Researcher: The target is the Tat (twin-arginine translocation) pathway signal sequence from Actinomycetes.

Target sequence: MGRFGRRGFFAASLGVAGIALSGCFRQAQTDPAAVADALRSAVTAMPEHLDGEVQFQDSFSAGTTIGGVLTLAGSSSYEVADSLHAVLETIIRTYVDQPGTDTAFVRVEGHPSGDAATRVLAADIIPAASGANVTTDDLAEFYGI

Starting binder: QRRKKPNAAQRYFLEDQIRDIIANNPVGSDDFYRDLMDLYELFGAQWGLDKEEFIELVRDVLARQ

This is the structural model for those sequences.
């Protein structure tokens, strides 16, 4: 079994339907372009963000995915991990504000400027409740959103 | 027109994902090809690789196994 486990792309987005039942509003459809723009704008505005972009894709085969390989403030994996926490919290706050969004995979990582080989992954710092991959549900639980 | 290529960090990410796909699927299986095509569509294509360039990256990773 791979220790950097991402085999569970499929089927992960099915768990969100129950939450929508508590609402007293009309159903909203996800606008993937609007979600992508909101996430990119929010992360790019952060002082911790130095380079790279957050991506959002709604894929049948791979599942709904928030991705990104980011250059973040910090010179060590410890400092970059702090920066990545700030980025992931911003991602989940932004994501839950978008209409109609479902659980997505979170495949976001950071590295310090000038050292692409020192990688800190979301999975390194966020517990994944259902397996190998971090989801937006995991972020919401971790950050209390 | 395709001047934007993966930077070093993006290449490390892709190589790591390819290694995981190799480790978790028999090479040549349907699951192997599906996971590679998903990786290409989600990330490789977004970072300016065409399919031929992505396949060469996969071959490079396989040669190092």
């Amino acid at each position: 079994m791979g220790r950097f486990g991402r085999r569970g792309f499929f089927a992960a987005s099915l768990g969100v339907a129950g939450i929508a039942l508590s609402g007293c509003f009309r159903q909203a459809q996800t606008d993937p372009a609007a979600v992508a723009d909101a996430l990119r704008s929010a992360v790019t505005a952060m002082p911790e963000h130095l380079d790279g972009e957050v991506q959002f894709q709604d894929s049948f085969s791979a599942g709904t995915t928030i991705g990104g390989v980011l250059t973040l403030a910090g010179s060590s994996s410890y400092e970059v991990a702090d920066s990545l926490h700030a980025v992931l919290e911003t991602i989940i706050r932004t994501y839950v504000d978008q209409p109609g969004t479902d659980t997505a995979f979170v495949r976001v990582e950071g590295h310090p400027s000038g050292d692409a080989a020192t990688r800190v992954l979301a999975a390194d710092i966020i517990p994944a409740a259902s397996g190998a991959n971090v989801t937006t549900d995991d972020l919401a639980e971790f950050y209390g959103i | 027109q395709r001047r934007k290529k993966p930077n070093a960090a993006q290449r490390y990410f892709l190589e790591d994902q390819i290694r995981d796909i190799i480790a978790n699927n028999p090479v040549g299986s349907d699951d192997f090809y599906r996971d590679l095509m998903d990786l290409y569509e989600l990330f490789g294509a977004q970072w300016g690789l065409d399919k031929e360039e992505f396949i060469e990256l996969v071959r490079d990773v396989l040669a190092r196994q």

All structures and outcomes here are model predictions rather than experimental findings.

The first candidate is Tyr12Met+Asp16Gln, in the binder's first helix. Tyr12 rests against target Ala116, Ala117 and Arg119, and Asp16 forms a salt bridge with that arginine. What happens?

Modeller: The pair is predicted to diminish binding, so the starting design remains the running best. Met12 keeps only the alanine contacts, Gln16 just grazes target Arg119, and binder Leu42 loses a backbone hydrogen bond to target Gln57. The missing salt bridge is a plausible cause, though the replacements' effects cannot be separated.

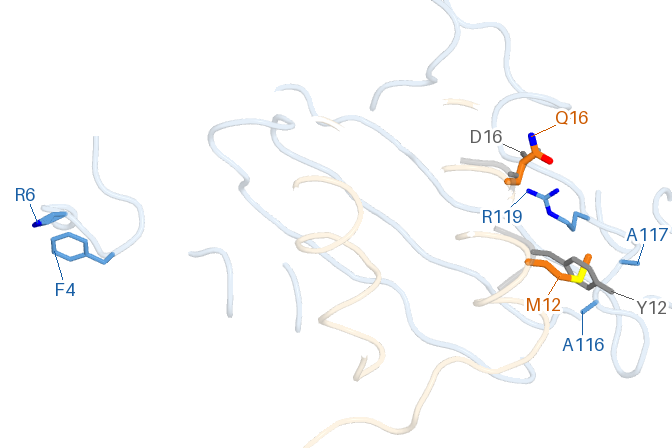
Tyr12Met+Asp16Gln near target Ala116, Ala117 and Arg119, with old side chains gray, new ones orange and target residues blue. Dashes in these pictures mark polar contacts in a single prediction; the text counts only contacts that most of the models share.

Researcher: What about Gln10Glu+Tyr12Ala? Gln10, also in the first helix, touches target Val69, while Tyr12 has those same contacts.

Modeller: This is computed to be strongly favorable and becomes the running best. Glu10 still meets target Val69, and Ala12 touches only target Arg119. The binder shifts, bringing its Asn7 and Ala8 against target Ala116, whose backbone now hydrogen bonds to that of binder Ala9. Hydrogen bonds from binder Asp38 and Leu42 to target Ser61 and Gln55 are lost. Less bulk may let the helix settle closer, but this pair alone cannot show which replacement matters.

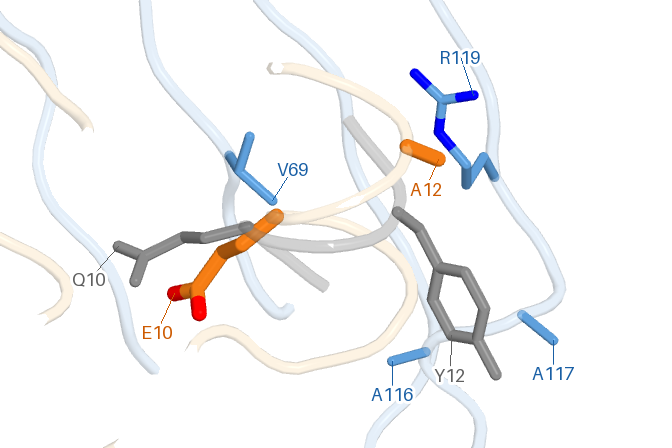
Gln10Glu+Tyr12Ala with target Val69, Ala116, Ala117 and Arg119.

Researcher: In the binder's second helix, Asp31 brushes target Ser61. How does Asp31Asn fare?

Modeller: It is predicted to be harmless, without a gain, and is not kept. Asn31 makes the same faint contact, so the charge seems dispensable.

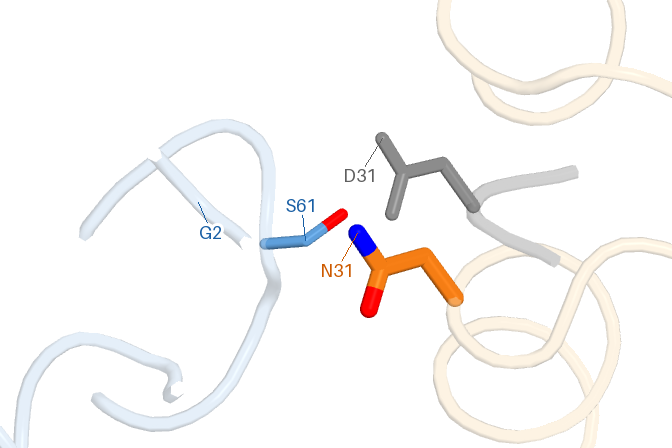
Asp31Asn with target Gly2 and Ser61.

Researcher: And Asp35Pro, a turn along? Asp35 lies against target Ser61 and Ala62, hydrogen bonding to the serine and to the alanine's backbone.

Modeller: That is computed to be unfavorable. Pro35 loses those bonds and hardly reaches target Ser61. Proline also lacks the backbone hydrogen that helices use, so it may disturb the binder's own shape.

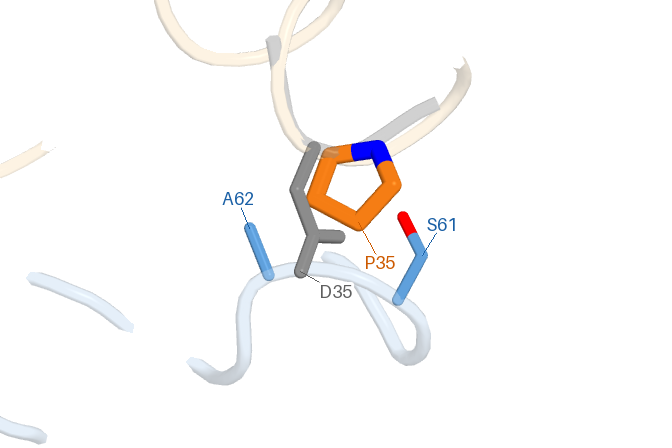
Asp35Pro with target Ser61 and Ala62.

Researcher: Take Ala9Glu+Glu10Asn. Besides its backbone bond, Ala9 nestles among target His111, Ala116 and Arg119, while Glu10 touches target Val69.

Modeller: Binding is predicted to diminish sharply. No reliable bound arrangement emerges, so there are no new contacts to read. Glutamate may be too large for the alanine's space, though Asn10 could contribute.

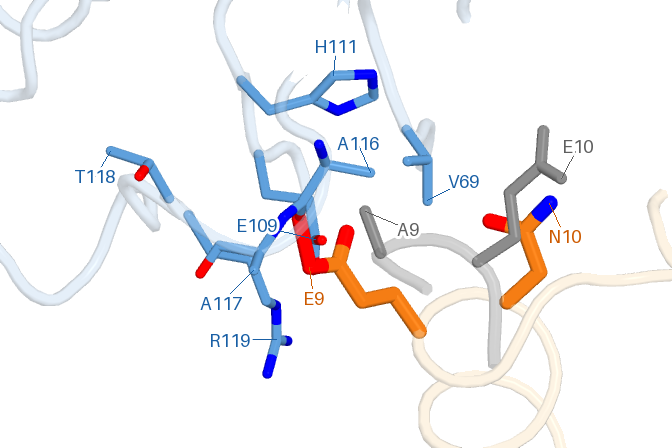
Ala9Glu+Glu10Asn with target Val69, His111, Ala116 and Arg119.

Researcher: What does Asp31Asn+Arg34Glu do? Both original residues skim target Ser61 from the second helix.

Modeller: It is computed to be neutral and is set aside. Asn31 keeps a glancing contact and Glu34 has no lasting one, which probably explains why even a charge reversal is tolerated.

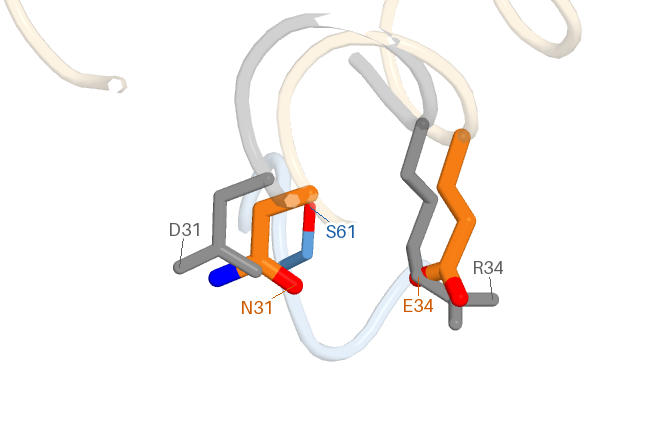
Asp31Asn+Arg34Glu beside target Ser61.

Researcher: In the binder's first helix, Gln17 only just reaches target Arg107. What comes of Gln17Glu?

Modeller: It is predicted to be harmful. Glu17 gains salt bridges to target Arg107 and Arg119, but the binder moves. Its second helix gains contacts with target Ser59, Ser61 and Ala62, while its Asn7 and Ala8 leave target Ala116 and its Ala9 loses the backbone bond. The new charge pairs apparently do not repay that loss.

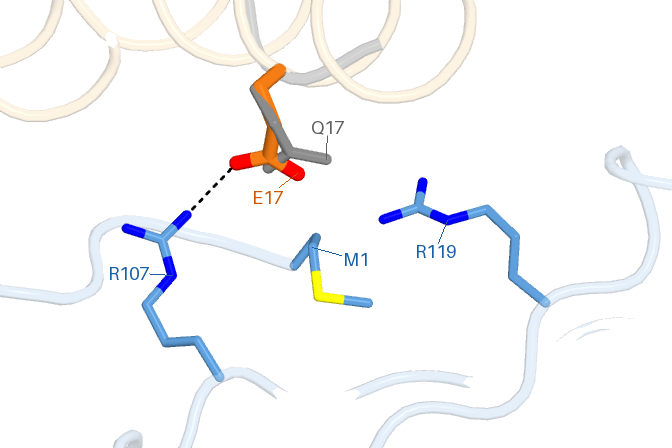
Gln17Glu with target Arg107 and Arg119, the old binder overlaid on the new pose.

Researcher: How about Phe13Glu? This first-helix ring lies across target Val69, Arg107 and Glu109.

Modeller: It is computed to be highly unfavorable, and the binder cannot be placed with confidence. Glutamate likely removes a broad nonpolar cover from the target's strands while putting negative charge near target Glu109.

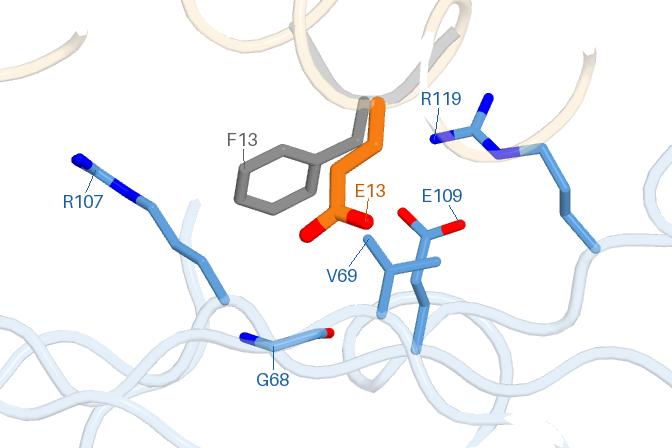
Phe13Glu overlaid on the earlier design's pose, with target Val69, Arg107 and Glu109.

Researcher: Glu10Gln restores the binder's original residue where Glu10 meets target Val69. Does that matter?

Modeller: Predicted binding is about the same, so Glu10 stays. Gln10 also touches the valine, and binder Asp35 trades target Ala62 for Phe60 and the Ser61 backbone. This candidate differs from the start only by Tyr12Ala, so that replacement accounts for the earlier large gain.

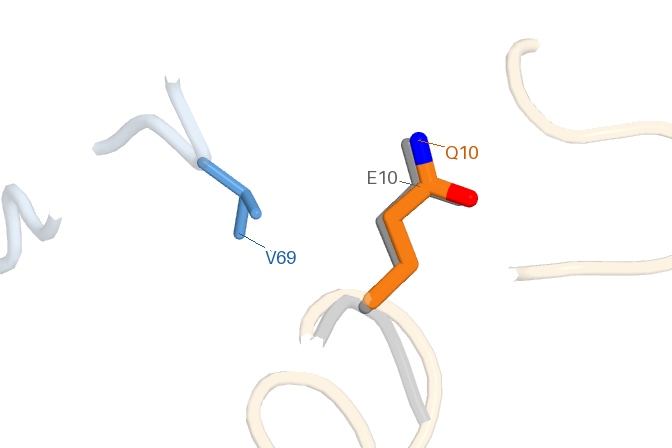
Glu10Gln beside target Val69.

Researcher: And Asp38Glu? In the running best, this second-helix aspartate makes slight contact with target Gln57.

Modeller: The replacement is predicted to be harmless but is not adopted. Glu38 brushes target Gln57, Ser59, Phe60 and Ser61, seemingly too lightly for its extra reach to count.

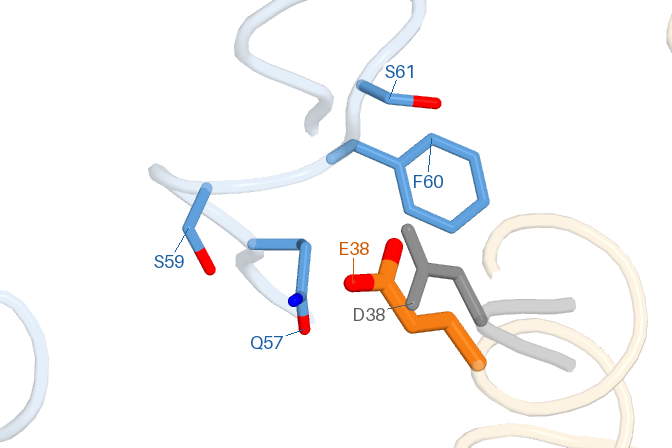
Asp38Glu with target Gln57, Ser59, Phe60 and Ser61.

Researcher: Further along that helix, Gln46 grazes target Gln55. What about Gln46Asn?

Modeller: It is computed to be neutral, leaving the running best unchanged. Asn46 grazes the same residue, suggesting that little depends on length here. Binder Asp35 loses its hold on target Ala62 without evident cost.

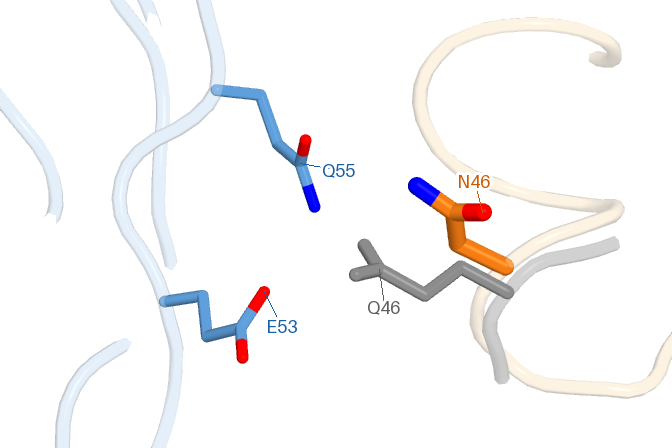
Gln46Asn with target Glu53 and Gln55.

Researcher: Consider Arg34Ser+Leu42Glu, both in the second helix. Arg34 skims target Ser61, and Leu42 leans on target Gln57.

Modeller: Together they are predicted to diminish binding. Ser34 has no stable contact, and Glu42 still meets target Gln57, so the contacts do not explain it. Since binder position 34 tolerated glutamate, I suspect the cost lies in replacing nonpolar leucine with a charge, but that is not isolated.

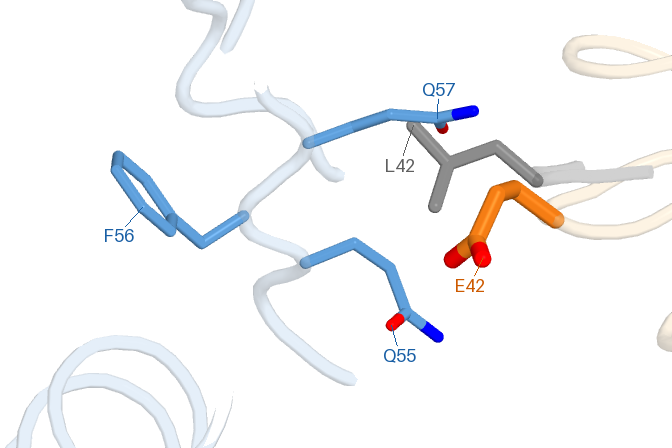
Leu42Glu with target Gln55, Phe56 and Gln57.

Researcher: Binder Glu10 and Trp47 touch target Val69 from different helices. How does Glu10Gln+Trp47Phe turn out?

Modeller: This candidate is predicted to be harmless and is not carried forward. Both new residues keep the valine contact, although binder Asp35 loses its bond to the target's Ala62 backbone. A smaller aromatic ring appears sufficient.

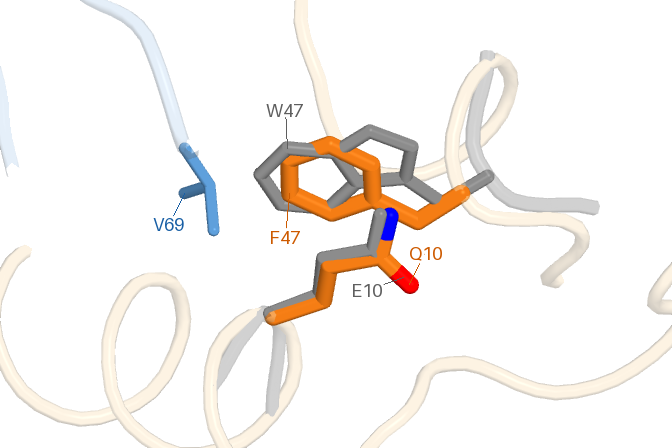
Glu10Gln+Trp47Phe around target Val69.

Researcher: What of Lys4Gly? Lys4 sits in a binder loop with no persistent target contact.

Modeller: The computed effect is neutral, and lysine stays. Glycine finds no steady partner either, as expected for a position outside the interface.

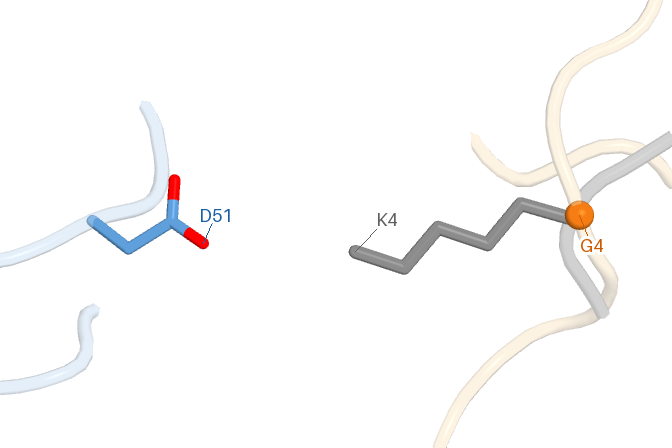
Lys4Gly with target Asp51.

Researcher: And Asp31Thr+Arg34Asn, where both binder residues lightly touch target Ser61?

Modeller: They are predicted to be harmless, and neither is kept. Thr31 has no consistent contact, while Asn34 brushes the serine. This edge of the interface seems to accept varied polar side chains.

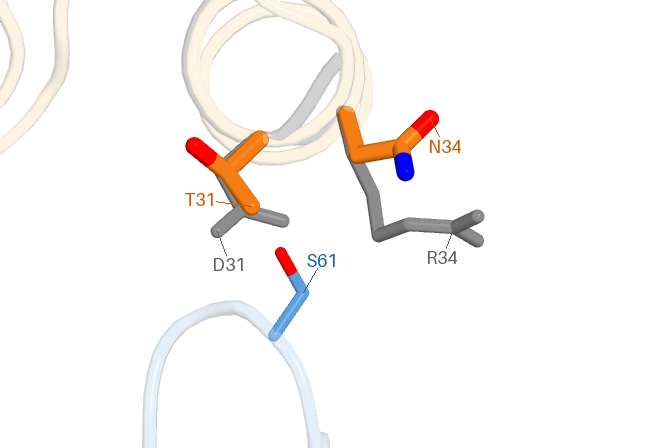
Asp31Thr+Arg34Asn beside target Ser61.

Researcher: What happens when Gln17Glu+Gln46Asn are combined? The glutamines make marginal contact with target Arg107 and Gln55, respectively.

Modeller: The combination is computed to be strongly unfavorable. Glu17 forms a salt bridge with target Arg107, and Asn46 hydrogen bonds to target Gln57. The binder shifts, gaining other second-helix bonds but again losing its Asn7 and Ala8 contacts and its backbone bond with target Ala116. That recurring loss may be the cause, though it does not explain why the pair fares worse than Gln17Glu alone.

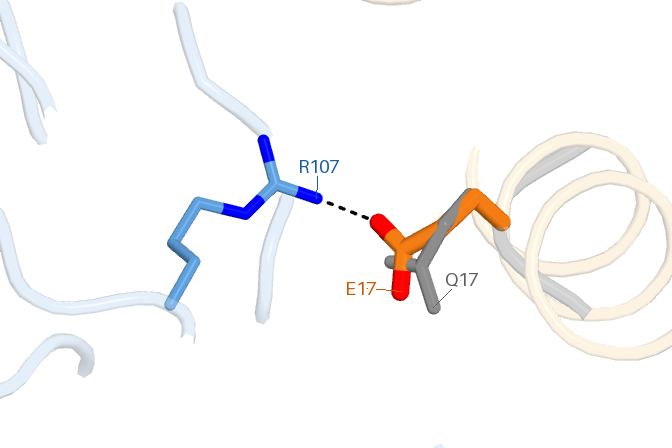
Gln17Glu with target Arg107, the old binder overlaid on the new pose.

Researcher: How about Gln17Met, replacing that same glutamine at the fringe of target Arg107?

Modeller: It is predicted to boost binding and joins the running best. Met17 lies against target Phe60 and Arg107, and binder Asp35 and Leu39 also meet that phenylalanine. Asp35 switches its backbone partner from target Ala62 to Ser61, and binder Asp16 no longer sits close to the like charge of target Glu109. A flexible nonpolar chain probably suits the ring and the arginine's hydrocarbon stem better than glutamine or glutamate does.

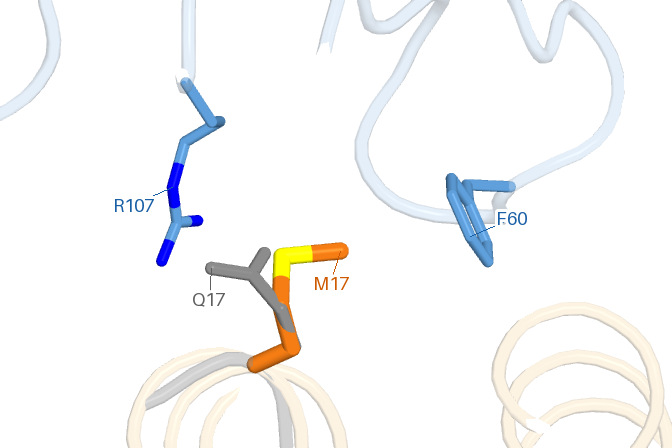
Gln17Met with target Phe60 and Arg107, the old binder overlaid on the new pose.

Researcher: What does Ala9Val+Asn25Leu give? Ala9 contacts target His111, Ala116 and Arg119, while Asn25, in a binder loop, grazes target Ser61.

Modeller: The pair is predicted to be very harmful. Val9 keeps those contacts and the backbone bond and adds target Val69, while Leu25 settles against target Ser61. However, binder Ala8 leaves target Ala116, and binder Asp16 again approaches target Glu109. Branched valine may wedge the helix out of position, but Leu25 could share the blame.

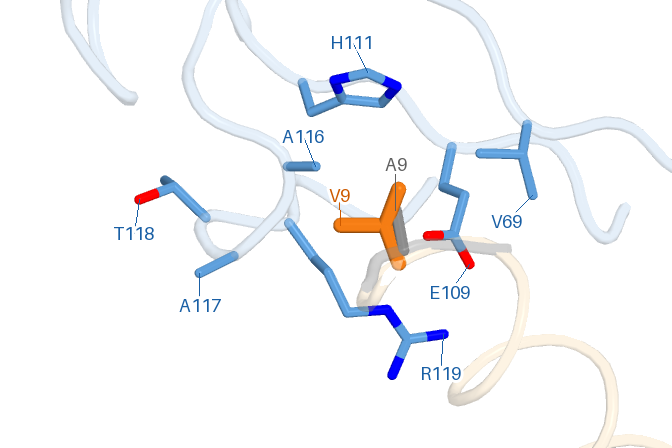
Ala9Val with target Val69, Glu109, His111, Ala116 and Arg119.

Researcher: And Pro26Val+Asp31Gly? Pro26 is a loop residue without a steady target partner, and Asp31 now rests on target Ser61.

Modeller: They are computed to be neutral and are not retained. Val26 finds no partner and Gly31 scarcely meets the serine, again suggesting that binder position 31 contributes little.

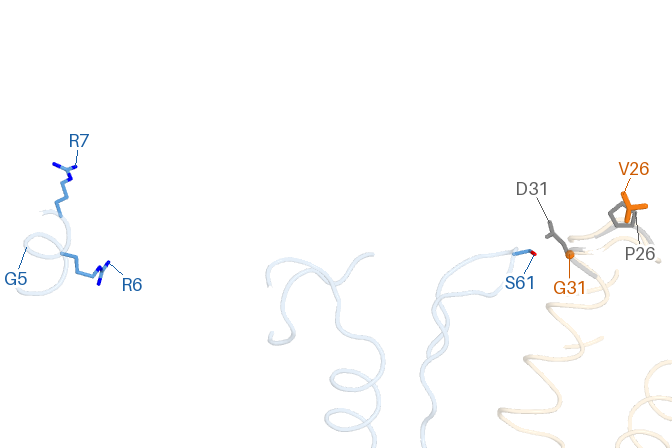
Pro26Val+Asp31Gly with target Gly5, Arg6, Arg7 and Ser61.

Researcher: Which design comes out best overall?

Modeller: The one carrying Gln10Glu+Tyr12Ala+Gln17Met. It is computed to be far more favorable than the start, with a confidently predicted interface.

Final binder: QRRKKPNAAERAFLEDMIRDIIANNPVGSDDFYRDLMDLYELFGAQWGLDKEEFIELVRDVLARQ

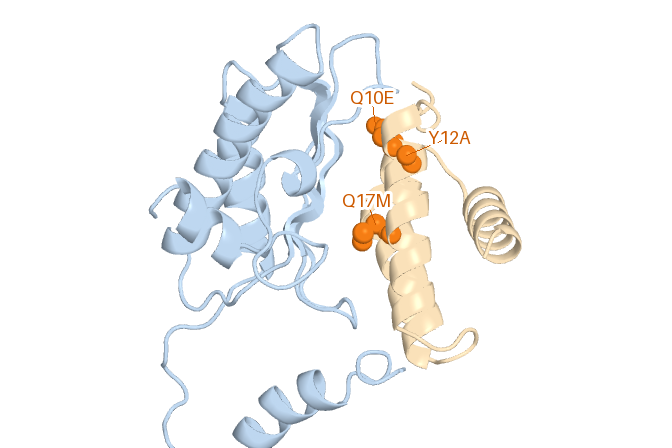
The whole final complex, with the target pale blue, the binder pale orange and the side chains of Gln10Glu+Tyr12Ala+Gln17Met as orange spheres.

Researcher: What does this target want from a binder?

Modeller: The predictions favor small side chains early in the first helix, where the binder's backbone pairs with target Ala116. Alanine at binder position 12 has the clearest support. Alanine also looks preferable at 9, although larger residues there came only alongside other replacements.

Further along, they favor nonpolar cover: binder Phe13 over target Val69 and Arg107, and binder Met17 against target Phe60 and Arg107. Binder Asp16 and Asp20 flank this patch with salt bridges to target Arg119 and Arg107, respectively.

In the second helix, they favor Asp35 hydrogen bonding to target Ser61, probably leucine at 42 against target Gln55 and Gln57, and tryptophan or phenylalanine at 47 beside target Val69. Binder Leu39 and Phe43 also line the interface, though their importance is untested. Binder positions 4, 26, 31 and 34 appear permissive, and 10, 38 and 46 accept conservative replacements on their own.

The predictions argue against proline at binder position 35 and glutamate at 13 or 17, and less certainly against glutamate at 42 or bulk at 9. An added salt bridge is not favored when it comes with a shift that loosens the binder's fit at target Ala116.